Target, a carrier domain-containing protein from Legionellales: MKHNLTEKIKNALIKVLNLDSNKNIISTTRLKEDLGLDSMSSLTFLMALEESIIGFIVDPETLESNHLETLDTITEYVLLQLKEAKDVYY

Starting antibody Fv: VH: DVQLQESGPGLVKPSQSLSLTCTVTGYSITFIDRMNWIRQFPGNKLEWMGYIKNDGSTSYNPSLKSRISITRDTSKNQFFLQLNSVTTEDTATYYCAILRARVSYWGQGTLVTVSA VL: DIVLTQSPTIMSVSPGEKVTLTCSASSSVAKIFFYWYQQKPGSSPKVWIYSASKLASGVPARFSGSGSGTSYSLTISSMEAEDAASYFCLQVMQDPRTFGGGTKLELK

Modelled complex:
């Protein structure tokens, strides 16, 4: 599950930021500083995640700017939200 | 199942402090959501008062900023509202709430009347 | 502060009629920060529409939301008795979070 999720997140970054499909993106890659994510592209990226990751929605109540720092931090945020949706909905 | 319940005095005298407790069951207040206090005046107008985040930091409505305090006790899974120096204009139904996108969770509300 | 204005305060509608409720914002609000809440007498508010156009859990398909920027609307394609309630818009883009003044929707 986490590996598939990480790949979907990388693919969304590549697509939204128009990166080379061979771009090396690792857990510590910084989204703003290393990849050029800005305020406008952040929203586009989050919308792309909502479209590609079943069960994930962009929810202003839970999302913070520090979740967009690295590949790892956004991956962990999406995982937490997917768990939370199952736990809370039940 | 997530439940929120407000508790506290229903009658407060002017110039005193209003203190309310929100008890949360079925959900940890330290997880990811903001824990809000919202009040509804006679005439149905809703006012957001403030929230406390999962990390304990707060945000308050500037209209209340010198009078409001929101705190929590994570061991009891409770968060609290204190509103100082109340007047009759603070008479309202007070709600605690989680404002998620797909489903919101609100307490039943507690009427607080400020009267001499 | 972002001021949300709803008018009229009360709207009376016959069964089966199309209903459109409006909410205007004093400055632009992105759709993901815009909500509609429904409240029936004696009950707490319930989220009805989120992200401006997406229906909350359990909301009938006759409801829809639209708009962007400073102008948003909630539409009921065919009024039913159970739809009589107060409807509030909410923005959470900027603190303080703000509600509209509400529109009470009554069955004629």
């Amino acid at each position: 599950m986490k590996h598939n999720l990480t790949e979907k997140i990388k693919n969304a970054l590549i697509k939204v930021l128009n990166l080379d499909s061979n771009k090396n993106i690792i857990s510590t890659t910084r989204l703003k500083e290393d990849l050029g994510l800005d305020s406008m592209s952040s929203l586009t990226f989050l919308m792309a995640l909502e479209e590609s990751i079943i069960g994930f929605i962009v929810d202003p109540e839970t999302l913070e700017s520090n979740h967009l720092e690295t590949l790892d931090t956004i991956t962990e945020y999406v995982l937490l939200q997917l768990k939370e949706a199952k736990d809370v909905y039940y | 199942d997530v439940q929120l319940q407000e508790s506290g005095p229903g009658l407060v005298k002017p110039s005193q402090s209003l203190s309310l407790t929100c008890t949360v069951t079925g959900y940890s207040i330290t997880f990811i959501d903001r824990m809000n206090w919202i009040r509804q005046f006679p005439g149905n107008k809703l006012e957001w008062m403030g929230y406390i985040k999962n990390d304990g930091s707060t945000s308050y409505n500037p209209s209340l900023k010198s009078r409001i305090s929101i705190t929590r006790d994570t061991s009891k899974n409770q968060f609290f509202l204190q509103l100082n120096s109340v007047t009759t204009e603070d008479t309202a139904t007070y709600y605690c709430a989680i404002l998620r996108a797909r489903v919101s969770y609100w307490g039943q509300g507690t009427l607080v009347t400020v009267s001499a | 502060d972002i001021v949300l204005t709803q008018s009229p305060t009360i709207m009376s509608v016959s069964p089966g009629e199309k209903v459109t409720l409006t909410c205007s914002a004093s400055s632009s609000v992105a759709k993901i920060f815009f909500y509609w809440y429904q409240q029936k007498p004696g009950s707490s508010p319930k989220v009805w529409i989120y992200s401006a156009s997406k229906l909350a859990s359990g909301v009938p398909a006759r409801f829809s939301g639209s708009g962007s920027g400073t102008s948003y609307s909630l539409t009921i394609s065919s009024m039913e008795a159970e739809d009589a309630a107060s409807y509030f818009c909410l923005q959470v883009m900027q603190d303080p979070r703000t509600f509209g003044g509400g529109t009470k929707l009554e069955l004629k």

The site comprised an acidic target loop from Ile57 to Glu64, a neighbouring helix bearing Glu50, and the C-terminal tail. Antibody residues are numbered sequentially along each chain and identified as heavy-chain or light-chain; all others belong to the target. Every structure and effect on binding was computed, not measured. Each variant was made from and compared with the best design so far, called the reference.

## Step 1: light-chain I32L

Light-chain Ile32, in CDR-L1, packed against Met47. With I32L, predicted affinity rose. Leucine kept Met47 and added Val58 and Pro60, suggesting that branching farther from the backbone suited this hydrophobic patch. The variant became the reference.

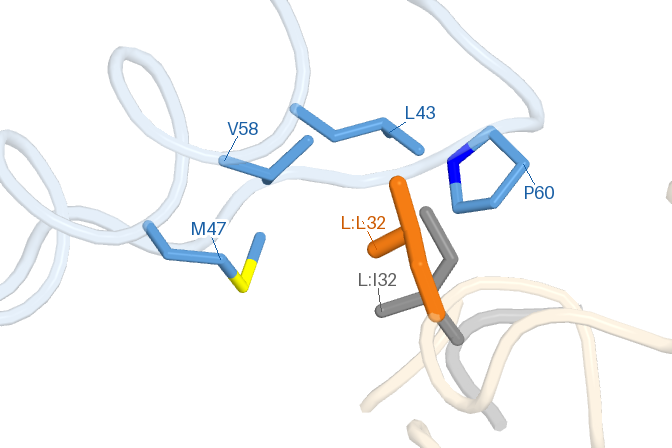
Light-chain I32L, old side chain gray and new orange, with target Leu43, Met47, Val58 and Pro60 in blue. Dashes in these pictures mark polar contacts in a single prediction; the text goes by what most predictions agree on, which may be fewer bonds.

## Step 2: heavy-chain D33E

Heavy-chain Asp33, in CDR-H1, only grazed Glu61 and Thr62. Given D33E, the binder was expected to bind more strongly. Glutamate packed against Thr62, as did heavy-chain Arg100; the extra methylene probably supplied the reach. The substitution was carried forward.

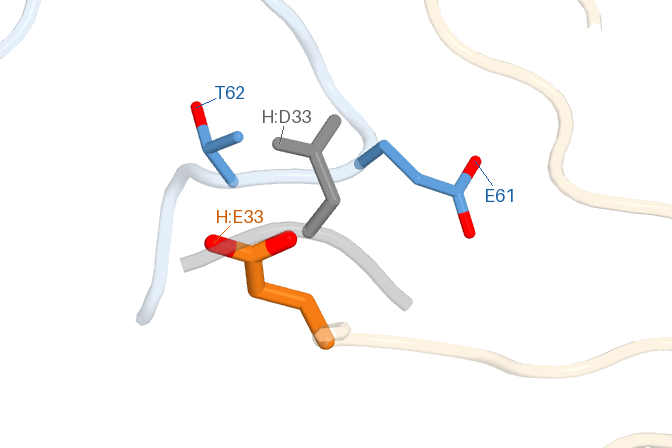
Heavy-chain D33E with target Glu61 and Thr62.

## Step 3: light-chain R97K

Light-chain Arg97, in CDR-L3, formed a salt bridge with Glu61. The R97K variant was predicted to bind worse. Lysine kept the bridge and heavy-chain Asn36 gained a hydrogen bond to Glu61, but light-chain Leu32 lost Pro60. Arginine's broad guanidinium group may have positioned the loop better.

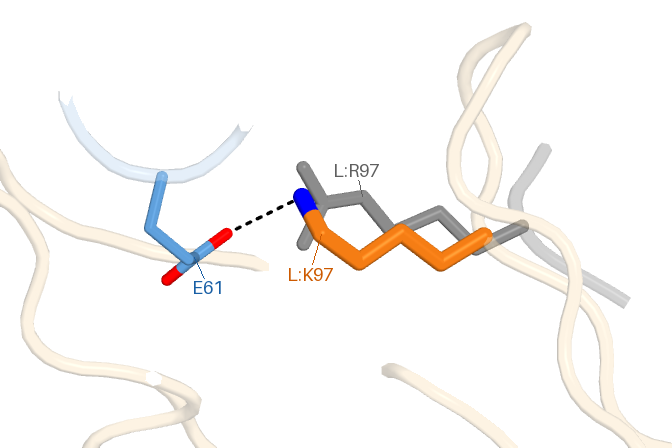
Light-chain R97K with target Glu61.

## Step 4: light-chain A52G

Light-chain Ala52, in CDR-L2, made no stable target contact. A52G left predicted affinity about the same. Glycine made none either, so the methyl group apparently mattered little. The reference kept alanine.

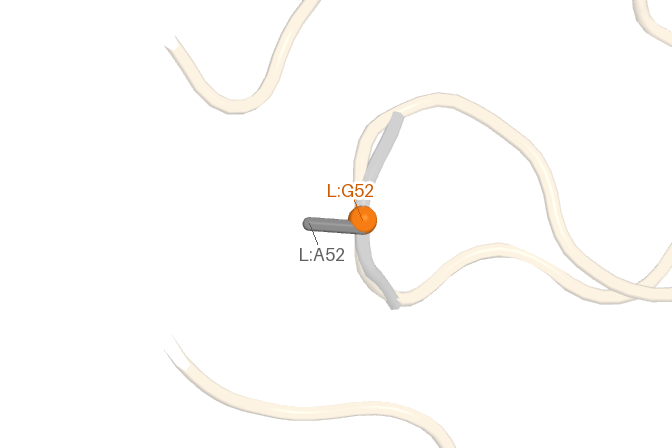
Light-chain A52G, with no target residue close enough to draw.

## Step 5: heavy-chain K53N

Heavy-chain Lys53, in CDR-H2, formed a salt bridge with Glu64. With K53N, modelled binding was weaker. Asparagine hydrogen-bonded to Glu64, but a neutral amide was probably a poorer partner for the carboxylate.

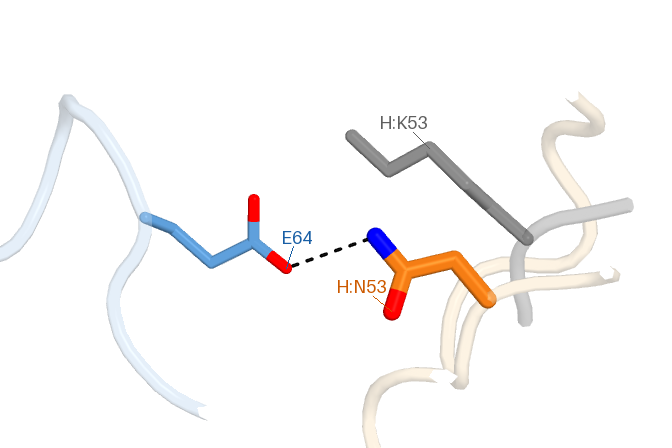
Heavy-chain K53N with target Glu64.

## Step 6: heavy-chain R102W

Heavy-chain Arg102, in CDR-H3, packed against Ile57, Ala85 and Tyr89, and hydrogen-bonded to Tyr89 and the Gly55 backbone. The R102W variant was predicted to bind less well. Tryptophan packed against Ile57, Asp59, Val88 and Tyr89 but made neither hydrogen bond, a loss its bulk apparently could not offset.

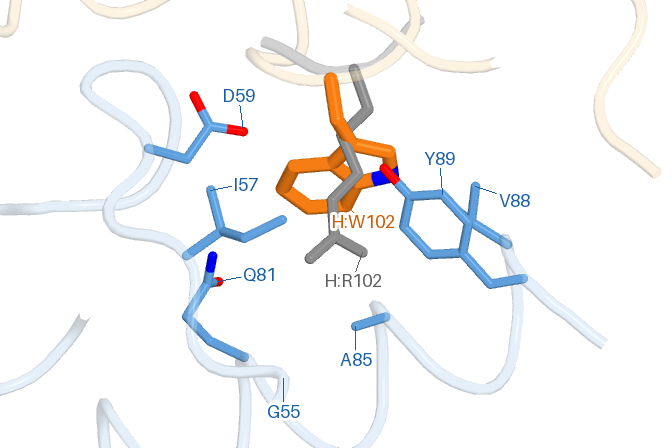
Heavy-chain R102W with nearby target residues, including Gly55, Ile57 and Tyr89.

## Step 7: light-chain F33L

Light-chain Phe33, in CDR-L1, lay against Leu43 and Pro60. F33L lowered predicted affinity. Leucine reached only Pro60, and light-chain Leu32 lost its own contact with that proline. The larger ring was probably needed to span the patch.

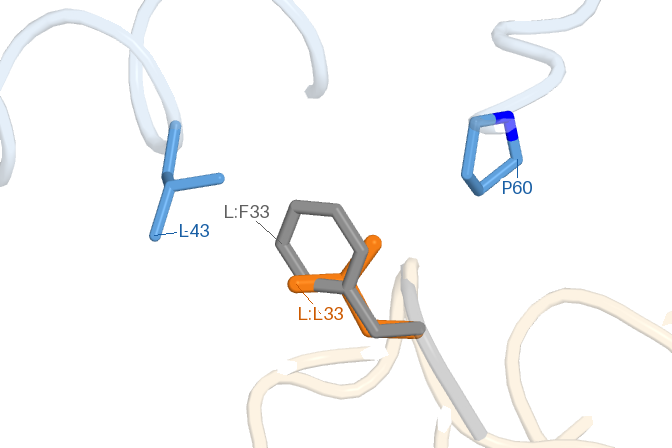
Light-chain F33L with target Leu43 and Pro60.

## Step 8: heavy-chain L99I

Heavy-chain Leu99, in CDR-H3, packed against Glu61. With L99I, the binder was expected to bind less strongly. Isoleucine kept that contact, but heavy-chain Arg34 no longer packed against Glu61, nor light-chain Phe33 against Leu43. Branching near the backbone may have disturbed the surrounding loops.

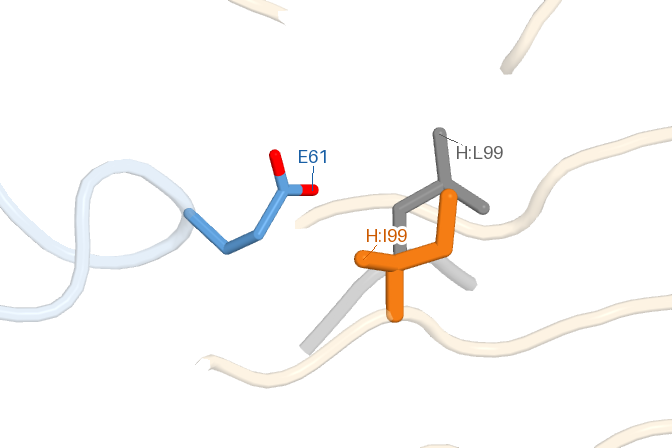
Heavy-chain L99I with target Glu61.

## Step 9: heavy-chain R34M

Heavy-chain Arg34, in CDR-H1, packed against Glu61, hydrogen-bonded to its backbone and formed a salt bridge with Glu64. The R34M variant was predicted to bind far worse. It could not be placed reliably on the target. Methionine lacks both charge and side-chain hydrogen-bond donors, so a polar anchor was probably lost.

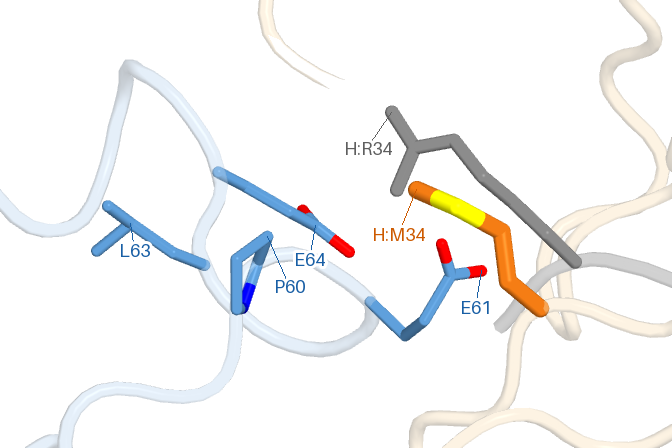
Heavy-chain R34M with target Pro60, Glu61, Leu63 and Glu64.

## Step 10: light-chain R97S

R97S altered light-chain Arg97, the salt-bridge partner of Glu61. Predicted affinity fell sharply, and no dependable binding arrangement emerged. Serine is short and neutral; together with the milder loss for lysine, this suggested that charge and reach mattered most, and arginine's shape added more.

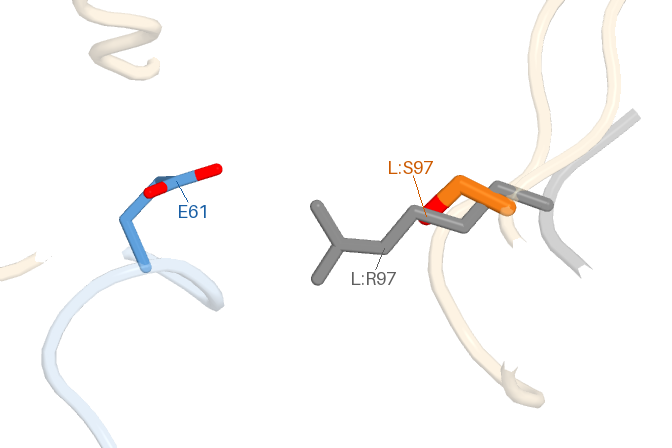
Light-chain R97S with target Glu61.

## Step 11: heavy-chain E33P

Heavy-chain Glu33 packed against Thr62. With E33P, the binder was expected to bind about as strongly. Proline touched both Glu61 and Thr62, while heavy-chain Arg100 lost Thr62. At this stage, packing seemed more important here than charge. The reference kept glutamate.

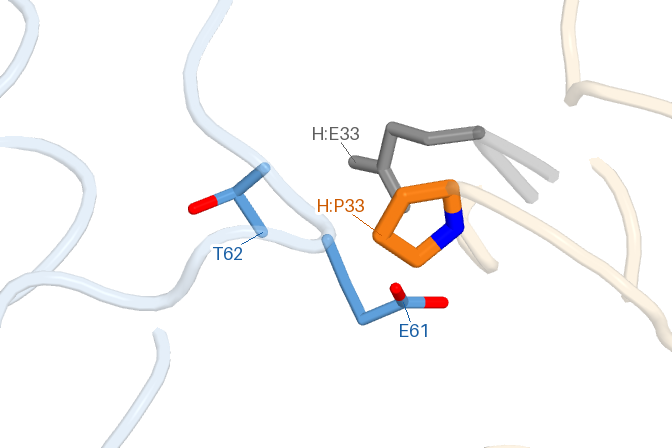
Heavy-chain E33P with target Glu61 and Thr62.

## Step 12: heavy-chain F31N + M35L + light-chain K31R

Heavy-chain Phe31 and Met35 (CDR-H1) and light-chain Lys31 (CDR-L1) had no persistent target contacts in the reference. The triple variant was predicted to bind better. Of the new residues, only heavy-chain Asn31 even brushed the target, at Tyr90, but heavy-chain Val2, Tyr27 and Ile32 now packed against that tyrosine. The benefit was probably indirect and could not be assigned to one substitution. All three entered the reference.

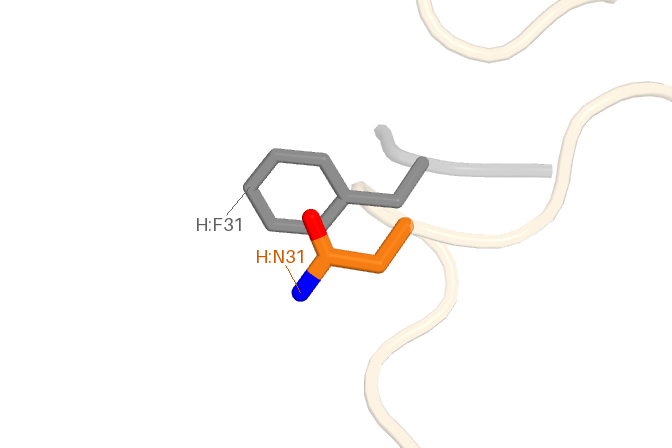
Heavy-chain F31N, with no target residue close enough to draw.

## Step 13: heavy-chain E33N + Y105M + light-chain L32V

Heavy-chain Glu33 touched Thr62 and hydrogen-bonded to Tyr90, though it lay near the like-charged Glu84. Heavy-chain Tyr105 packed against Tyr89 and Tyr90 and hydrogen-bonded to the Tyr89 backbone; light-chain Leu32 touched Val58 and Pro60. Together, the substitutions lowered predicted affinity. Both new heavy-chain residues merely skimmed the target, and light-chain Val32 exchanged Pro60 for Met47. A looser hold on the tail was a plausible cause, though no substitution was isolated.

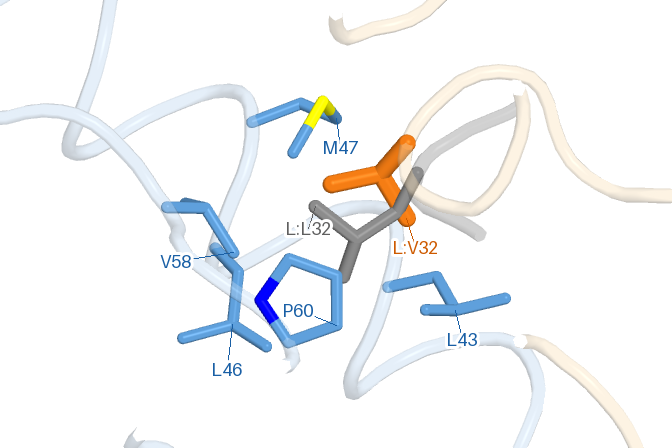
Light-chain L32V with target Leu43, Leu46, Met47, Val58 and Pro60.

## Step 14: heavy-chain Y27N + light-chain K54R + R97P

Heavy-chain Tyr27 packed against Tyr90, while light-chain Lys54 and Arg97 formed salt bridges with Glu50 and Glu61, respectively. This variant was expected to bind far less strongly, and its position on the target was uncertain. Given step 10, losing light-chain Arg97 could have sufficed, but the other substitutions may have contributed.

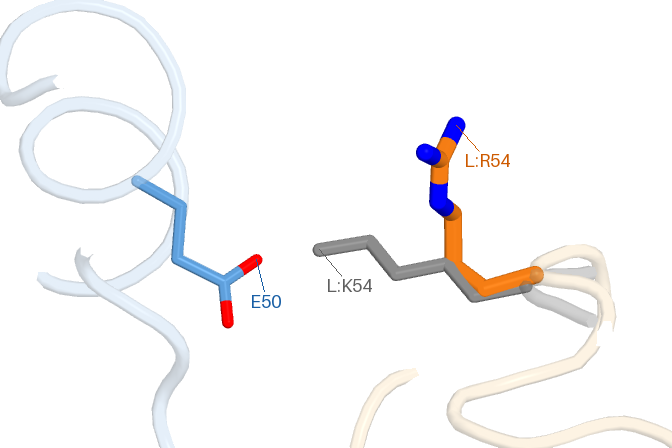
Light-chain K54R with target Glu50, the variant laid onto the earlier design's pose.

## Step 15: light-chain A30L

Light-chain Ala30, in CDR-L1, had only marginal contact with Leu43. The A30L variant was predicted to bind worse. Leucine made no firmer contact, and despite small gains elsewhere, heavy-chain Val2, Tyr27 and Ile32 lost Tyr90. The local contacts did not explain this distant effect.

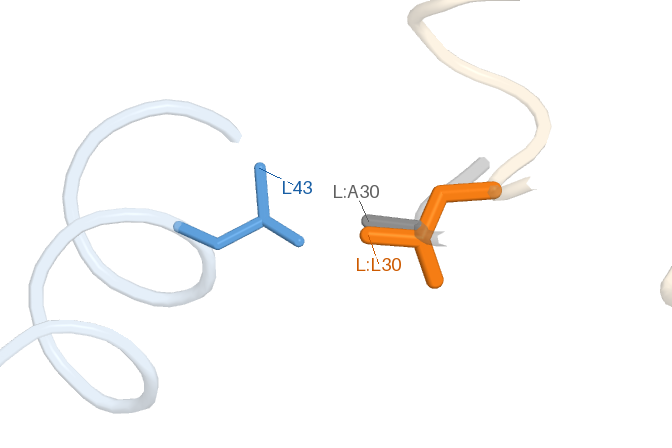
Light-chain A30L with target Leu43.

## Step 16: light-chain A30S

A30S replaced the same light-chain alanine at the edge of Leu43. Predicted affinity was greatly reduced. Serine also just grazed Leu43, while heavy-chain Val2, Ile32 and Glu33 lost contacts with Tyr90. Both replacements thus loosened the tail, but why serine cost more was unclear.

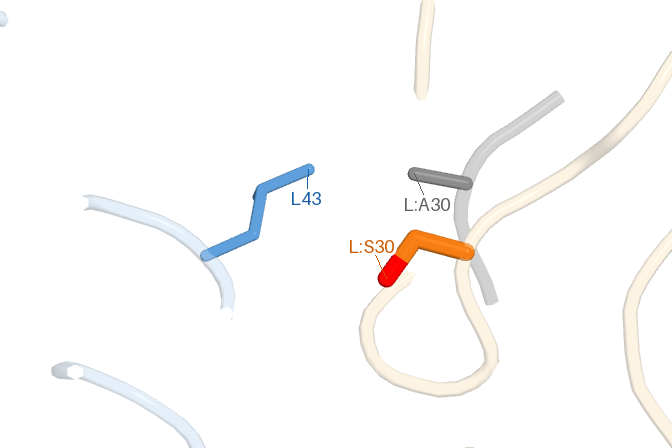
Light-chain A30S with target Leu43.

## Step 17: heavy-chain I32L + R34N + A101G

Heavy-chain Ile32 packed against Tyr90, and heavy-chain Arg34 held Glu61 and Glu64. Heavy-chain Ala101 touched Asp59 and hydrogen-bonded to it through its own backbone. With all three replaced, modelled binding was far weaker, and no reliable complex was obtained. As in step 9, removing the arginine was a likely cause, although its share could not be separated here.

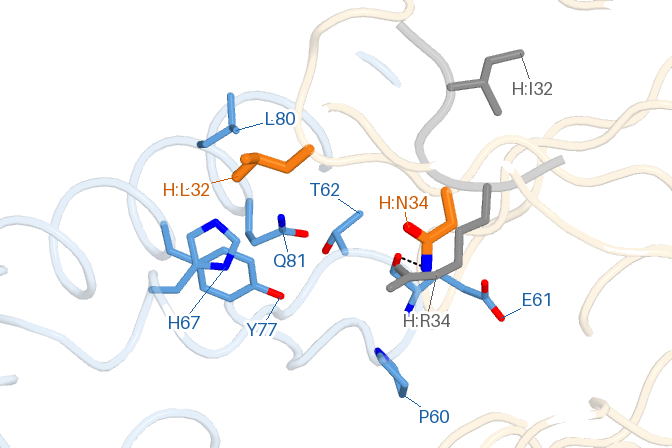
Heavy-chain R34N + I32L with nearby target residues, including Pro60, Glu61 and Thr62.

## Step 18: heavy-chain E33P + N54D + light-chain D95E

Heavy-chain Glu33 contacted Thr62 and hydrogen-bonded to Tyr90; heavy-chain Asn54 and light-chain Asp95 had no lasting target contacts. The variant was predicted to bind less well. Proline touched Glu61 and Thr62, the new acidic residues made no stable contacts, and heavy-chain Ile98 and Arg100 lost Tyr90. Proline had been tolerated in step 11, but now removed a hydrogen bond acquired since. That loss, or extra negative charge near an acidic target, may explain the result.

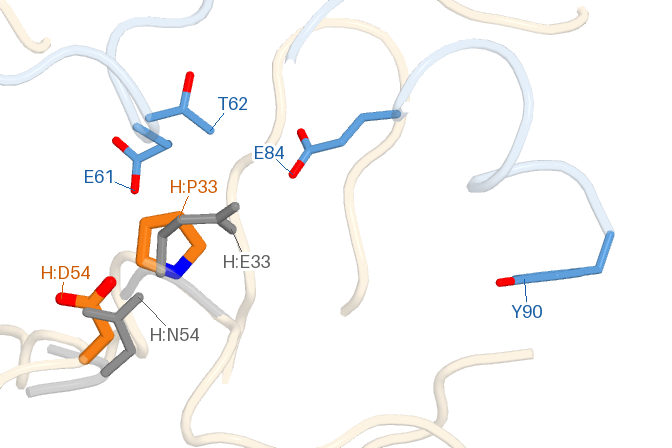
Heavy-chain E33P + N54D with target Glu61, Thr62, Glu84 and Tyr90.

## The resulting design

The best design came from step 12 and carried heavy-chain F31N + D33E + M35L and light-chain K31R + I32L. It was predicted to bind far better than the start, with moderate confidence in the modelled interface.

Final sequence: VH: DVQLQESGPGLVKPSQSLSLTCTVTGYSITNIERLNWIRQFPGNKLEWMGYIKNDGSTSYNPSLKSRISITRDTSKNQFFLQLNSVTTEDTATYYCAILRARVSYWGQGTLVTVSA VL: DIVLTQSPTIMSVSPGEKVTLTCSASSSVARLFFYWYQQKPGSSPKVWIYSASKLASGVPARFSGSGSGTSYSLTISSMEAEDAASYFCLQVMQDPRTFGGGTKLELK

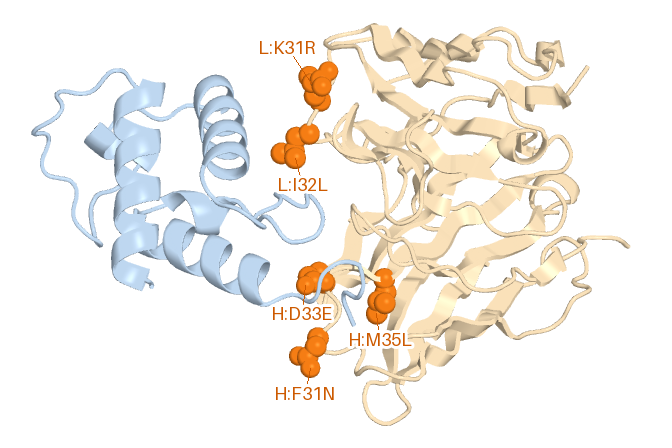
The final complex, target pale blue and binder pale orange, with side chains that differ from the start as orange spheres.

The predictions favored positive charge facing the target's acidic loop, above all heavy-chain Arg34 at Glu61 and Glu64 and light-chain Arg97 at Glu61, supported by heavy-chain Lys53 at Glu64. Heavy-chain Arg100 and light-chain Lys54 made further salt bridges, though neither was tested alone. Hydrophobic positions called for particular shapes: light-chain Leu32 and Phe33 over Leu43, Val58 and Pro60, and heavy-chain Leu99 against Glu61. At the tail, the models favored hydrogen bonds from heavy-chain Arg102 to Tyr89 and heavy-chain Glu33 to Tyr90, with nonpolar and aromatic side chains around Tyr90.

The predictions argued against neutralizing the basic anchors, shrinking light-chain Phe33, replacing light-chain Ala30, or assuming that a chemically similar side chain would preserve the fit.